Nanobody variants against a bacterial DUF5320 domain-containing protein

A glutamine sits between a leucine and an isoleucine on one helical face of the target, a bacterial DUF5320 domain-containing protein, placing a polar amide in a hydrophobic strip. All structures and binding outcomes described here are computed, and none has been measured in a laboratory.

Target sequence: MGRFEATLDQQQIQHGYSLLKLMEHLDHEMAVLNQQRLQEGLEEQERSRLTRVKRSHLRKIQDCIAELENSGFNQWLLERRLT

Starting nanobody: EVQLVESGGGLVQPGGSLRLSCAASGFTLDPADLIHWVRRAPGKGEELVARIFPLFDDTYYADSVKGRFTISADISKNTAYLQMNSLRVEDTAVYYCARGPSDGILSYPVGLLDHWGQGTLVTVSS

Modelled complex:
């Protein structure tokens, strides 16, 4: 079977997994922020602050995604998932 | 049930164009959801073709399609699109759109892709 395979060295592989771990951590923090934003009696100023923090986390995730894409890690991982 | 439904494939001559659609069913697309197009050519593995992050209007394209394909999303229509121009024989594949779980977890392009449509066949041939 033919493959579309990115070639990565060990440091590139380790870096890719580190980015995935960071994204997992940021995703967990966003789940906590979502719960905080649902609290009864929350003042509008605090709700706005939590929304800004959530958006900041999403931008960090965006940066991680771009780095995973540009490094070829996503394609490497996709092909590994199929084996 | 939560589904992504691909459509718009077909037979086209080299240099032609097609527009693929990916309609969400059973859920509403969130601007923070990542949507990917992945293709599988006969006898080959899967290739990540394009991704959109609608919240930031941020896109990614594989080098093999950059400049020829355009991904977009229309959240109000619950649909994502892949506009394919200047098609080549090597673009022949089954095209899938994919998204990871939406429930508090952002989908990664590959490692979190757990939801696939049935695919739509694109054949580029004289």
């Amino acid at each position: 079977m033919g493959r579309f395979e990115a070639t990565l060295d060990q440091q590139q592989i380790q870096h890719g997994y580190s980015l995935l771990k960071l994204m997992e951590h940021l995703d967990h923090e966003m789940a906590v922020l979502n719960q905080q934003r649902l609290q009864e009696g929350l003042e509008e100023q605090e709700r706005s602050r939590l929304t800004r923090v959530k958006r900041s986390h999403l931008r960090k995730i965006q940066d991680c995604i771009a780095e995973l894409e540009n490094s070829g890690f996503n394609q490497w991982l996709l092909e590994r998932r199929l084996t | 049930e939560v589904q992504l439904v691909e459509s718009g494939g077909g037979l086209v001559q080299p240099g032609g164009s097609l527009r693929l659609s990916c309609a969400a069913s059973g859920f509403t697309l969130d601007p923070a959801d990542l949507i990917h197009w992945v293709r599988r050519a006969p006898g080959k593995g899967e290739e990540l073709v394009a991704r959109i992050f609608p919240l930031f209007d941020d896109t990614y394209y594989a080098d093999s399609v950059k400049g020829r394909f355009t991904i977009s999303a229309d959240i109000s229509k619950n649909t994502a699109y892949l506009q394919m121009n200047s098609l080549r024989v090597e673009d022949t594949a089954v095209y899938y759109c994919a998204r990871g779980p939406s429930d508090g977890i952002l989908s990664y392009p590959v490692g979190l892709l757990d939801h696939w449509g049935q695919g739509t066949l694109v054949t580029v041939s004289s």

Numbering is sequential along each chain and follows no antibody scheme. The glutamine is target Gln62, flanked by Leu58 and Ile65. At the start, the binder meets this helix with CDR1 and CDR2, reaches target Met23 with CDR3, and hydrogen bonds to target Gln75 through its framework backbone.

The first design introduces I105P and P109T in CDR3 and is predicted to bind better than the start. Binder Ile105 only grazes target Asp27, whereas Pro105 rests against target Met23 and Glu24. Binder Thr109 brushes target Leu20, Leu68, Asn74 and Leu77, where proline has no lasting contact. Elsewhere, binder Phe53 reaches target Ile65, and target Arg81 pairs with binder Glu46 while nearing the like-charged binder Arg40. Relocating the proline may reshape the loop favorably, and both mutations are carried forward.

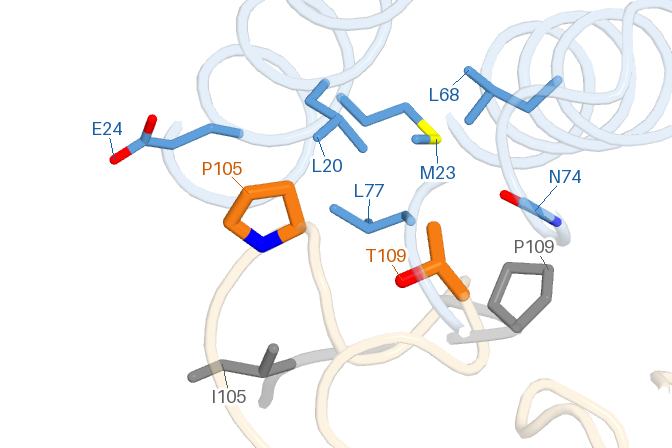
I105P and P109T near target Met23, Glu24, Asn74 and Leu77, with the old binder laid onto the new pose, old side chains gray, new ones orange and target residues blue. The close-ups each come from a single predicted structure, whose polar contacts are dashed; a bond that most other predictions lack is treated as absent in the text.

Combining D58E in CDR2 with P105L and G111R in CDR3 ranks far lower than the best design so far. The original binder residues respectively hydrogen bond to target Gln62, lie against Met23 and Glu24, and skim Leu77. Each replacement is larger, so crowding is plausible, but the variant cannot be placed reliably.

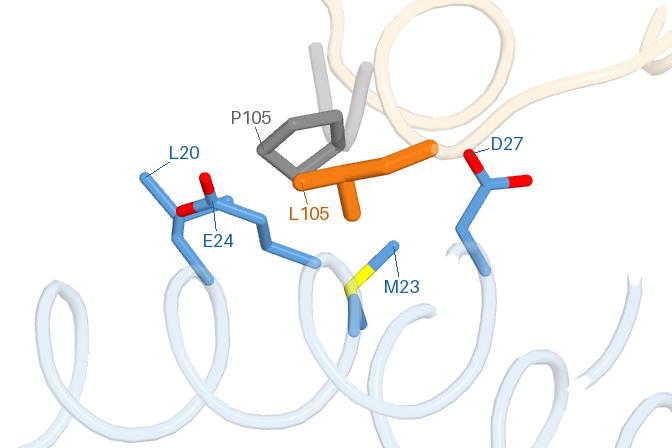
P105L with target Leu20, Met23, Glu24 and Asp27.

With Y108D and T109S in CDR3, predicted affinity is much lower. Binder Tyr108 lies against target Met23, Ile61 and Ile65 and hydrogen bonds to Asp27, while binder Thr109 makes only light contacts. No dependable complex emerges, though aspartate would plausibly repel target Asp27 and suit its nonpolar neighbors poorly.

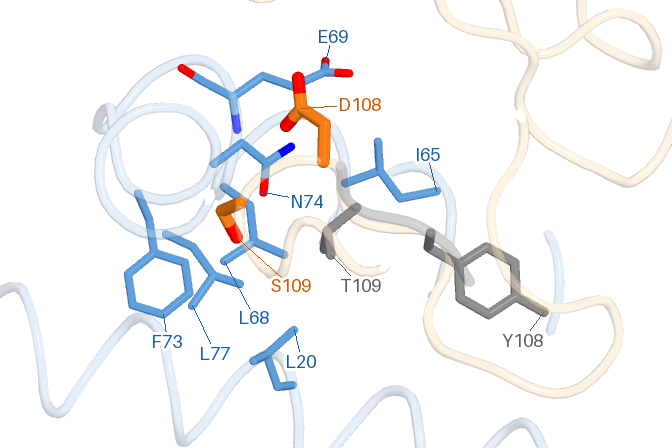
Y108D and T109S laid onto the earlier pose, near target Leu20, Ile65, Leu68 and Asn74.

The CDR2 pair L55E and D58L is strongly disfavored by the calculation. Binder Leu55 only skims target Arg55 and Leu58, but binder Asp58 forms a hydrogen bond to target Gln62 that a leucine side chain cannot make. That loss may contribute, although the new arrangement is uncertain.

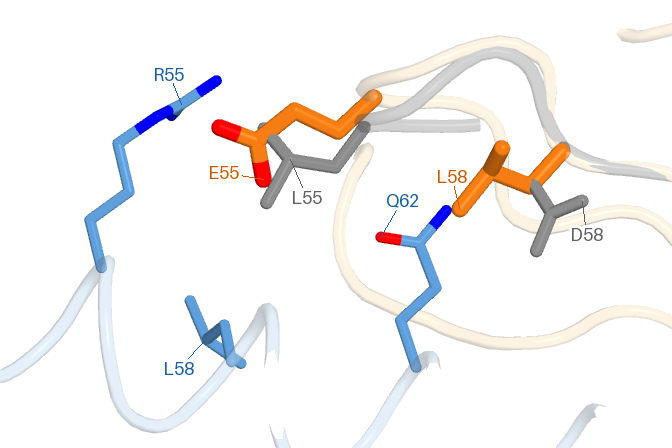
L55E and D58L laid onto the earlier pose, with target Arg55, Leu58 and Gln62.

F56S, alone in CDR2, is expected to reduce affinity greatly. The ring of binder Phe56 covers target Leu58, Arg59 and Gln62. The serine variant has no trustworthy placement, probably because a small polar group cannot replace that broad nonpolar surface.

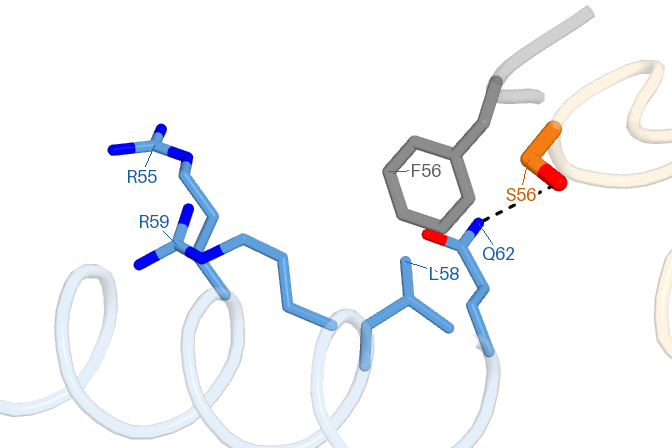
F56S with target Arg55, Leu58, Arg59 and Gln62.

A design carrying P105H and V110Y in CDR3 is predicted to bind worse. Binder His105 trades the proline's packing for a hydrogen bond to target Asp27, while binder Tyr108 loses its own bond there. Binder Val110 fits against target Asn74 and Leu78, but tyrosine only grazes Leu78 and Arg81. The salt bridge from binder Glu46 also disappears. Looser packing at either mutated position could explain the decline.

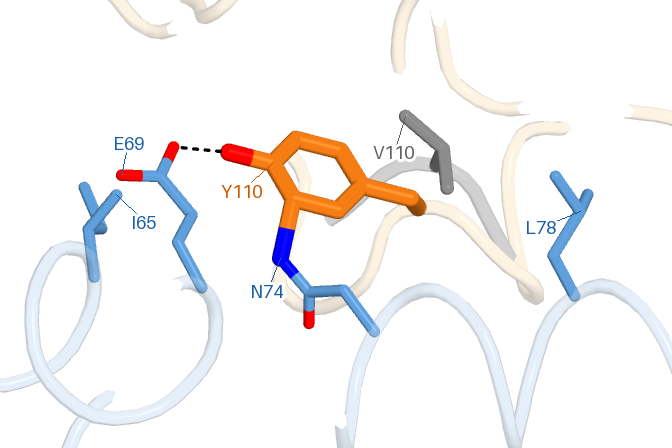
V110Y with target Ile65, Glu69, Asn74 and Leu78.

L34A in CDR1, together with Y108V and V110Y in CDR3, ranks far lower. Binder Leu34 and Tyr108 both touch target Ile65, so shrinking them may uncover it, while tyrosine adds bulk where binder Val110 meets target Asn74 and Leu78. There is no reliable structure to test this reading.

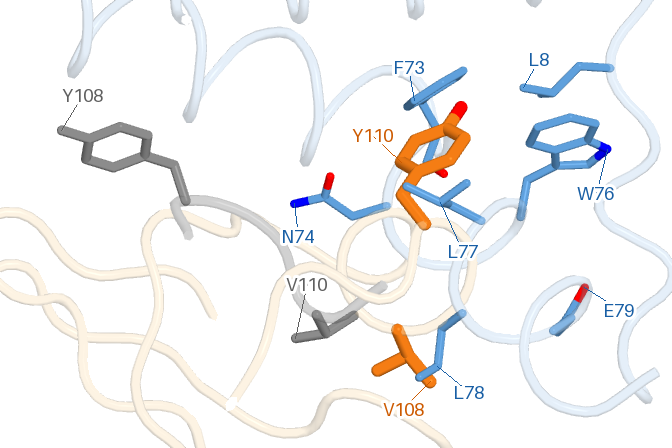
Y108V and V110Y laid onto the earlier pose, near target Asn74, Leu77 and Leu78.

For F53Q and L55K in CDR2 plus L112Q in CDR3, predicted affinity is sharply lower. Binder Phe53 presses against target Gln62 and Ile65, binder Leu55 lies by target Arg55, and binder Leu112 has no consistent partner. The new contacts are unresolved, but glutamine gives up an aromatic surface and lysine could bring two positive charges together.

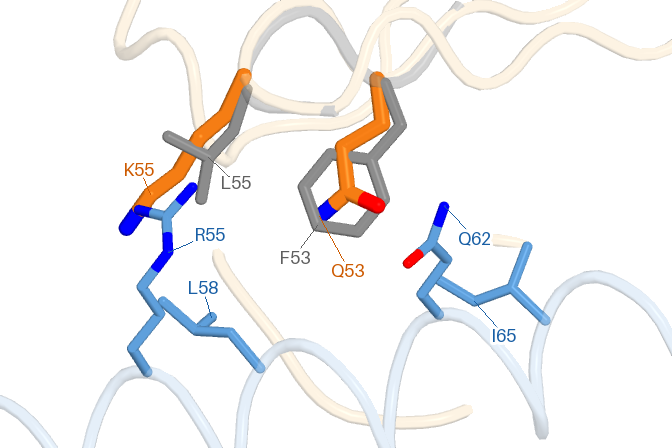
F53Q and L55K laid onto the earlier pose, with target Arg55, Leu58, Gln62 and Ile65.

The CDR3 mutations P105K, T109W and L112D leave the ranking about level and are not kept. Binder Lys105 and Trp109 lose their predecessors' contacts, and binder Asp112 just reaches target Arg81. Binder Ala32 gains packing against target Leu58, while binder Tyr108 loses its bond to target Asp27. The lost contacts thus appear dispensable or compensated.

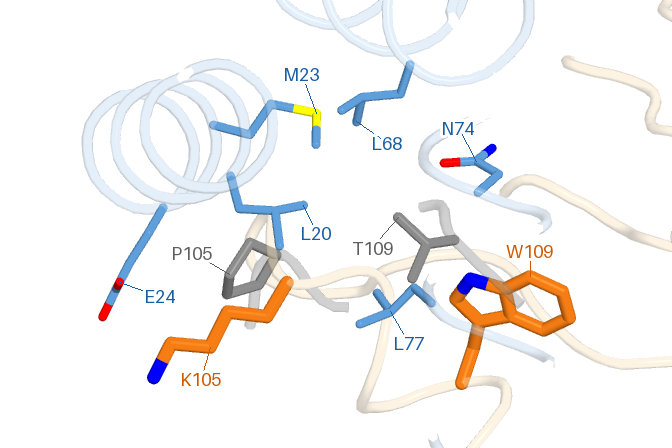
P105K and T109W near target Met23, Glu24, Asn74 and Leu77.

D58T in CDR2 is predicted to bind about equally well. Like aspartate, threonine sits against target Gln62 and hydrogen bonds to it, although binder Phe53 slips off target Ile65. A short polar side chain seems to matter more here than negative charge. The binder retains Asp58.

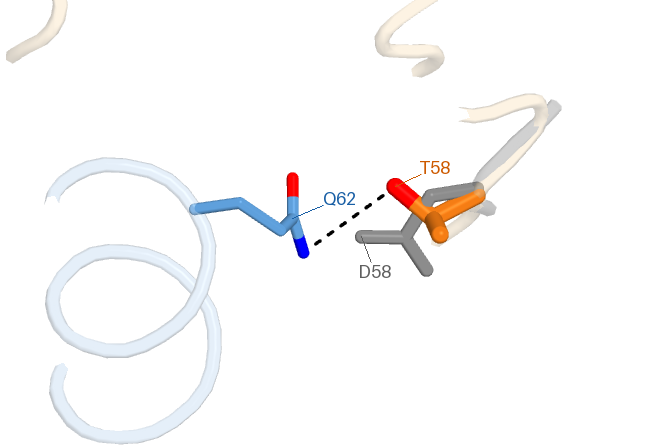
D58T with target Gln62.

Together, R51L, F56Y and D58Y in CDR2 are heavily disfavored by the calculation. Leucine cannot maintain the salt bridge from binder Arg51 to target Glu69, and the tyrosines add bulk at two positions that touch target Gln62. Without a credible pose, these possible costs remain conjecture.

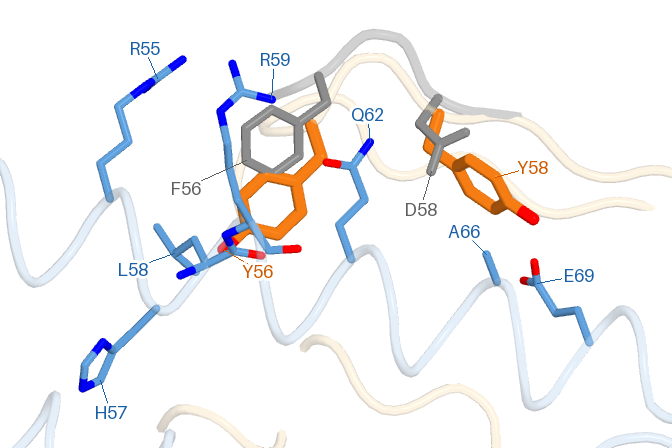
F56Y and D58Y laid onto the earlier pose, near target Leu58, Arg59, Gln62 and Glu69.

The single CDR2 mutation F53S ranks far lower. Serine removes the ring that lies across target Gln62 and Ile65, and the binder no longer settles into a clear position. As at binder position 56, a large nonpolar side chain appears to support the interface.

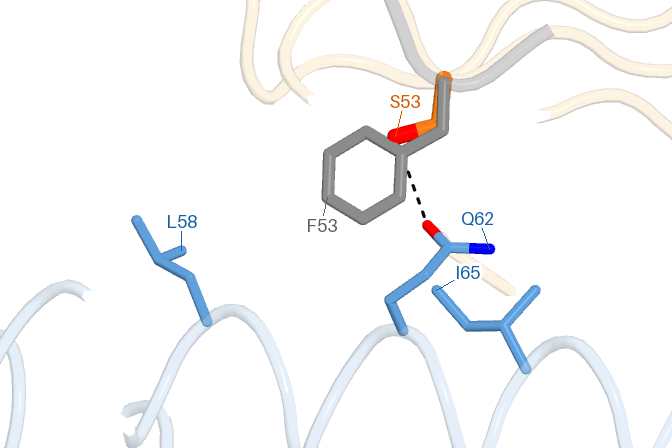
F53S with target Leu58, Gln62 and Ile65.

Pairing L34P in CDR1 with P105V in CDR3 is expected to reduce affinity severely. Binder Leu34 touches target Ile65, and binder Pro105 touches target Met23 and Glu24. Their replacements cannot be located with confidence. Adding one proline and removing another may disturb the backbone of both loops.

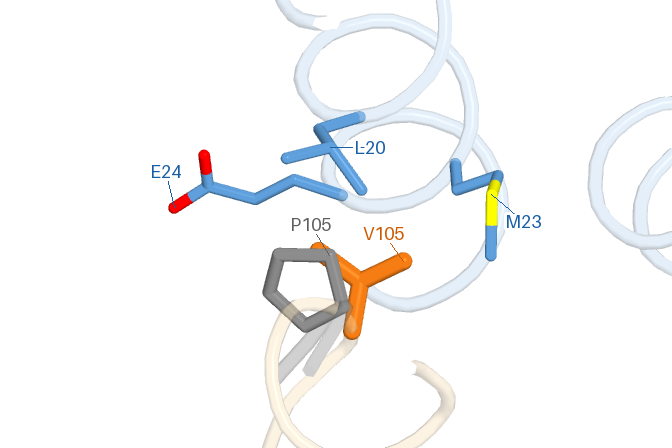
P105V with target Leu20, Met23 and Glu24.

With F56T in CDR2, the nanobody is predicted to bind worse. Threonine still touches target Leu58 and Gln62 and adds a hydrogen bond to the latter, but misses Arg59. Binder Asp58 loses its hold on target Gln62. New packing by binder Leu48 and Phe53 apparently fails to offset the missing ring and the lost aspartate contact.

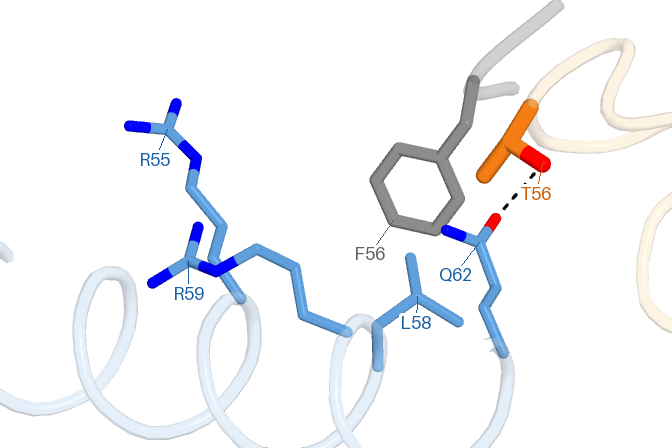
F56T with target Arg55, Leu58, Arg59 and Gln62.

L55I in CDR2 is favored by the calculation and joins the best design so far. Both isomers only brush target Arg55 and Leu58, so their own contacts do not explain the gain. Binder Ala32 now meets target Leu58 and binder Phe56 extends to target Arg55, suggesting that the branched isoleucine reseats the loops. Target Arg81 parts from both binder Arg40 and Glu46.

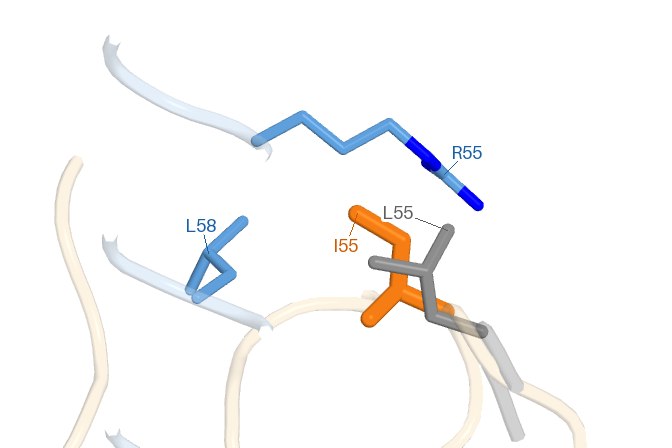
L55I with target Arg55 and Leu58.

On this background, D58Q in CDR2 makes predicted affinity far lower. Glutamine touches target Gln62 without forming the aspartate's hydrogen bond, and binder Phe56 loses target Arg55. Given that threonine is tolerated, glutamine is probably too long to align its polar end.

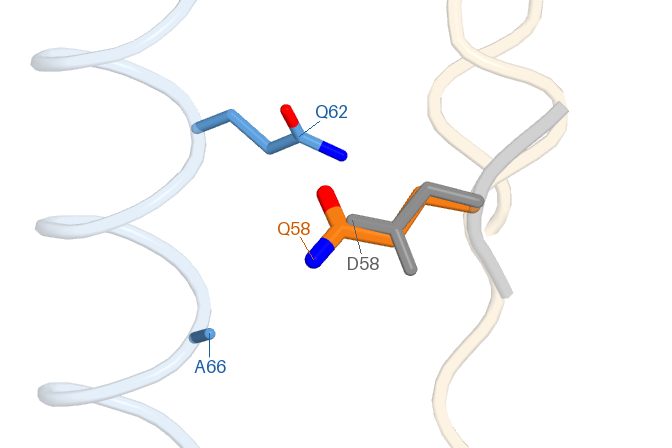
D58Q with target Gln62 and Ala66.

L34I in CDR1, together with L106R and Y108L in CDR3, ranks higher, and all three are carried forward. Binder Ile34 preserves the contact with target Ile65, which binder Arg51 now also touches. Binder Arg106 forms a salt bridge with target Asp27 where leucine has no regular partner, while binder Leu108 gives up the tyrosine's packing against target Asp27 and Ile61. The charge pair is a plausible source of the gain, but no design isolates it.

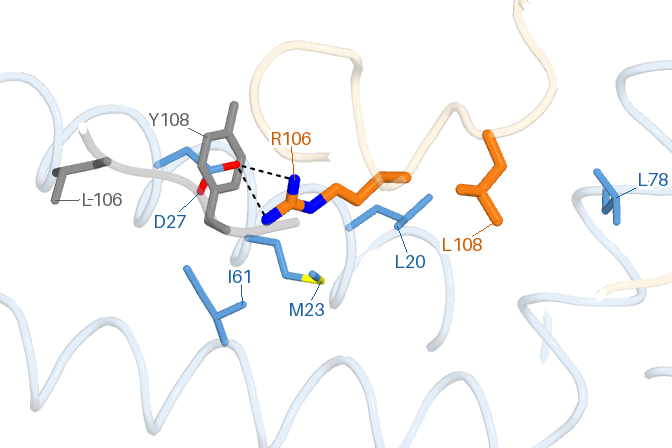
L106R and Y108L near target Met23, Asp27 and Ile61, with the old binder laid onto the new pose.

A design with F53W in CDR2 and R106L and T109V in CDR3 is predicted to bind far worse. Tryptophan may be too large where binder Phe53 fits against target Leu58, Ile61 and Gln62. Leucine forfeits the salt bridge to target Asp27, and valine replaces a threonine that merely skims target Leu77. No convincing complex results, and the effects cannot be separated.

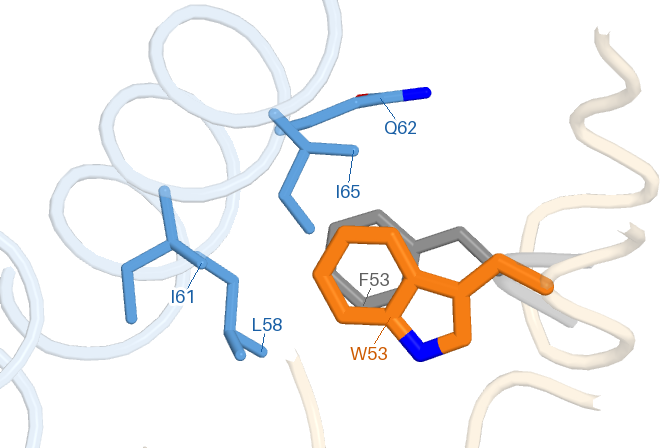
F53W with target Leu58, Ile61, Gln62 and Ile65.

The best design overall carries L34I, L55I, I105P, L106R, Y108L and P109T. It ranks far higher than the start, and its interface is predicted with moderate confidence.

Final nanobody: EVQLVESGGGLVQPGGSLRLSCAASGFTLDPADIIHWVRRAPGKGEELVARIFPIFDDTYYADSVKGRFTISADISKNTAYLQMNSLRVEDTAVYYCARGPSDGPRSLTVGLLDHWGQGTLVTVSS

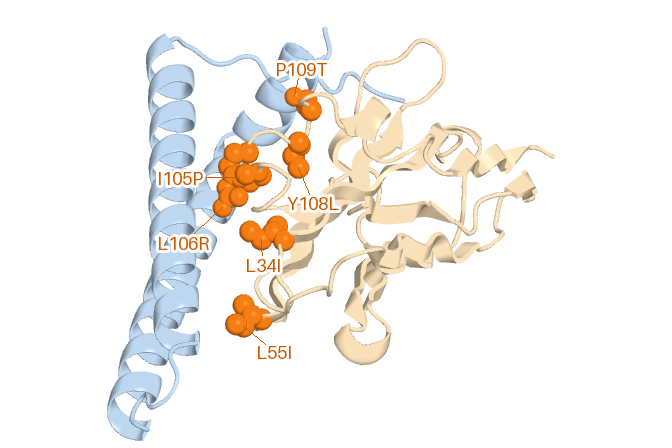
The final complex, with the target pale blue, the binder pale orange and side chains that differ from the start as orange spheres.

The predictions favor a binder that surrounds target Gln62 with phenylalanines at positions 53 and 56 and offers it a short hydrogen-bonding partner, aspartate or threonine, at 58. Isoleucine is preferred to leucine at binder position 55, and either residue at 34 covers target Ile65. In the favored arrangement, binder Arg51 and Arg106 pair with target Glu69 and Asp27, and the framework backbone bonds to target Gln75. Binder positions 105, 108 and 109 accept different side chains in some combinations. The clearest things to avoid are small polar residues at binder positions 53 and 56 and glutamine at 58. Other long side chains at 58, alanine or proline at 34, and tyrosine at 110 are also suspect, though they appear only alongside other mutations.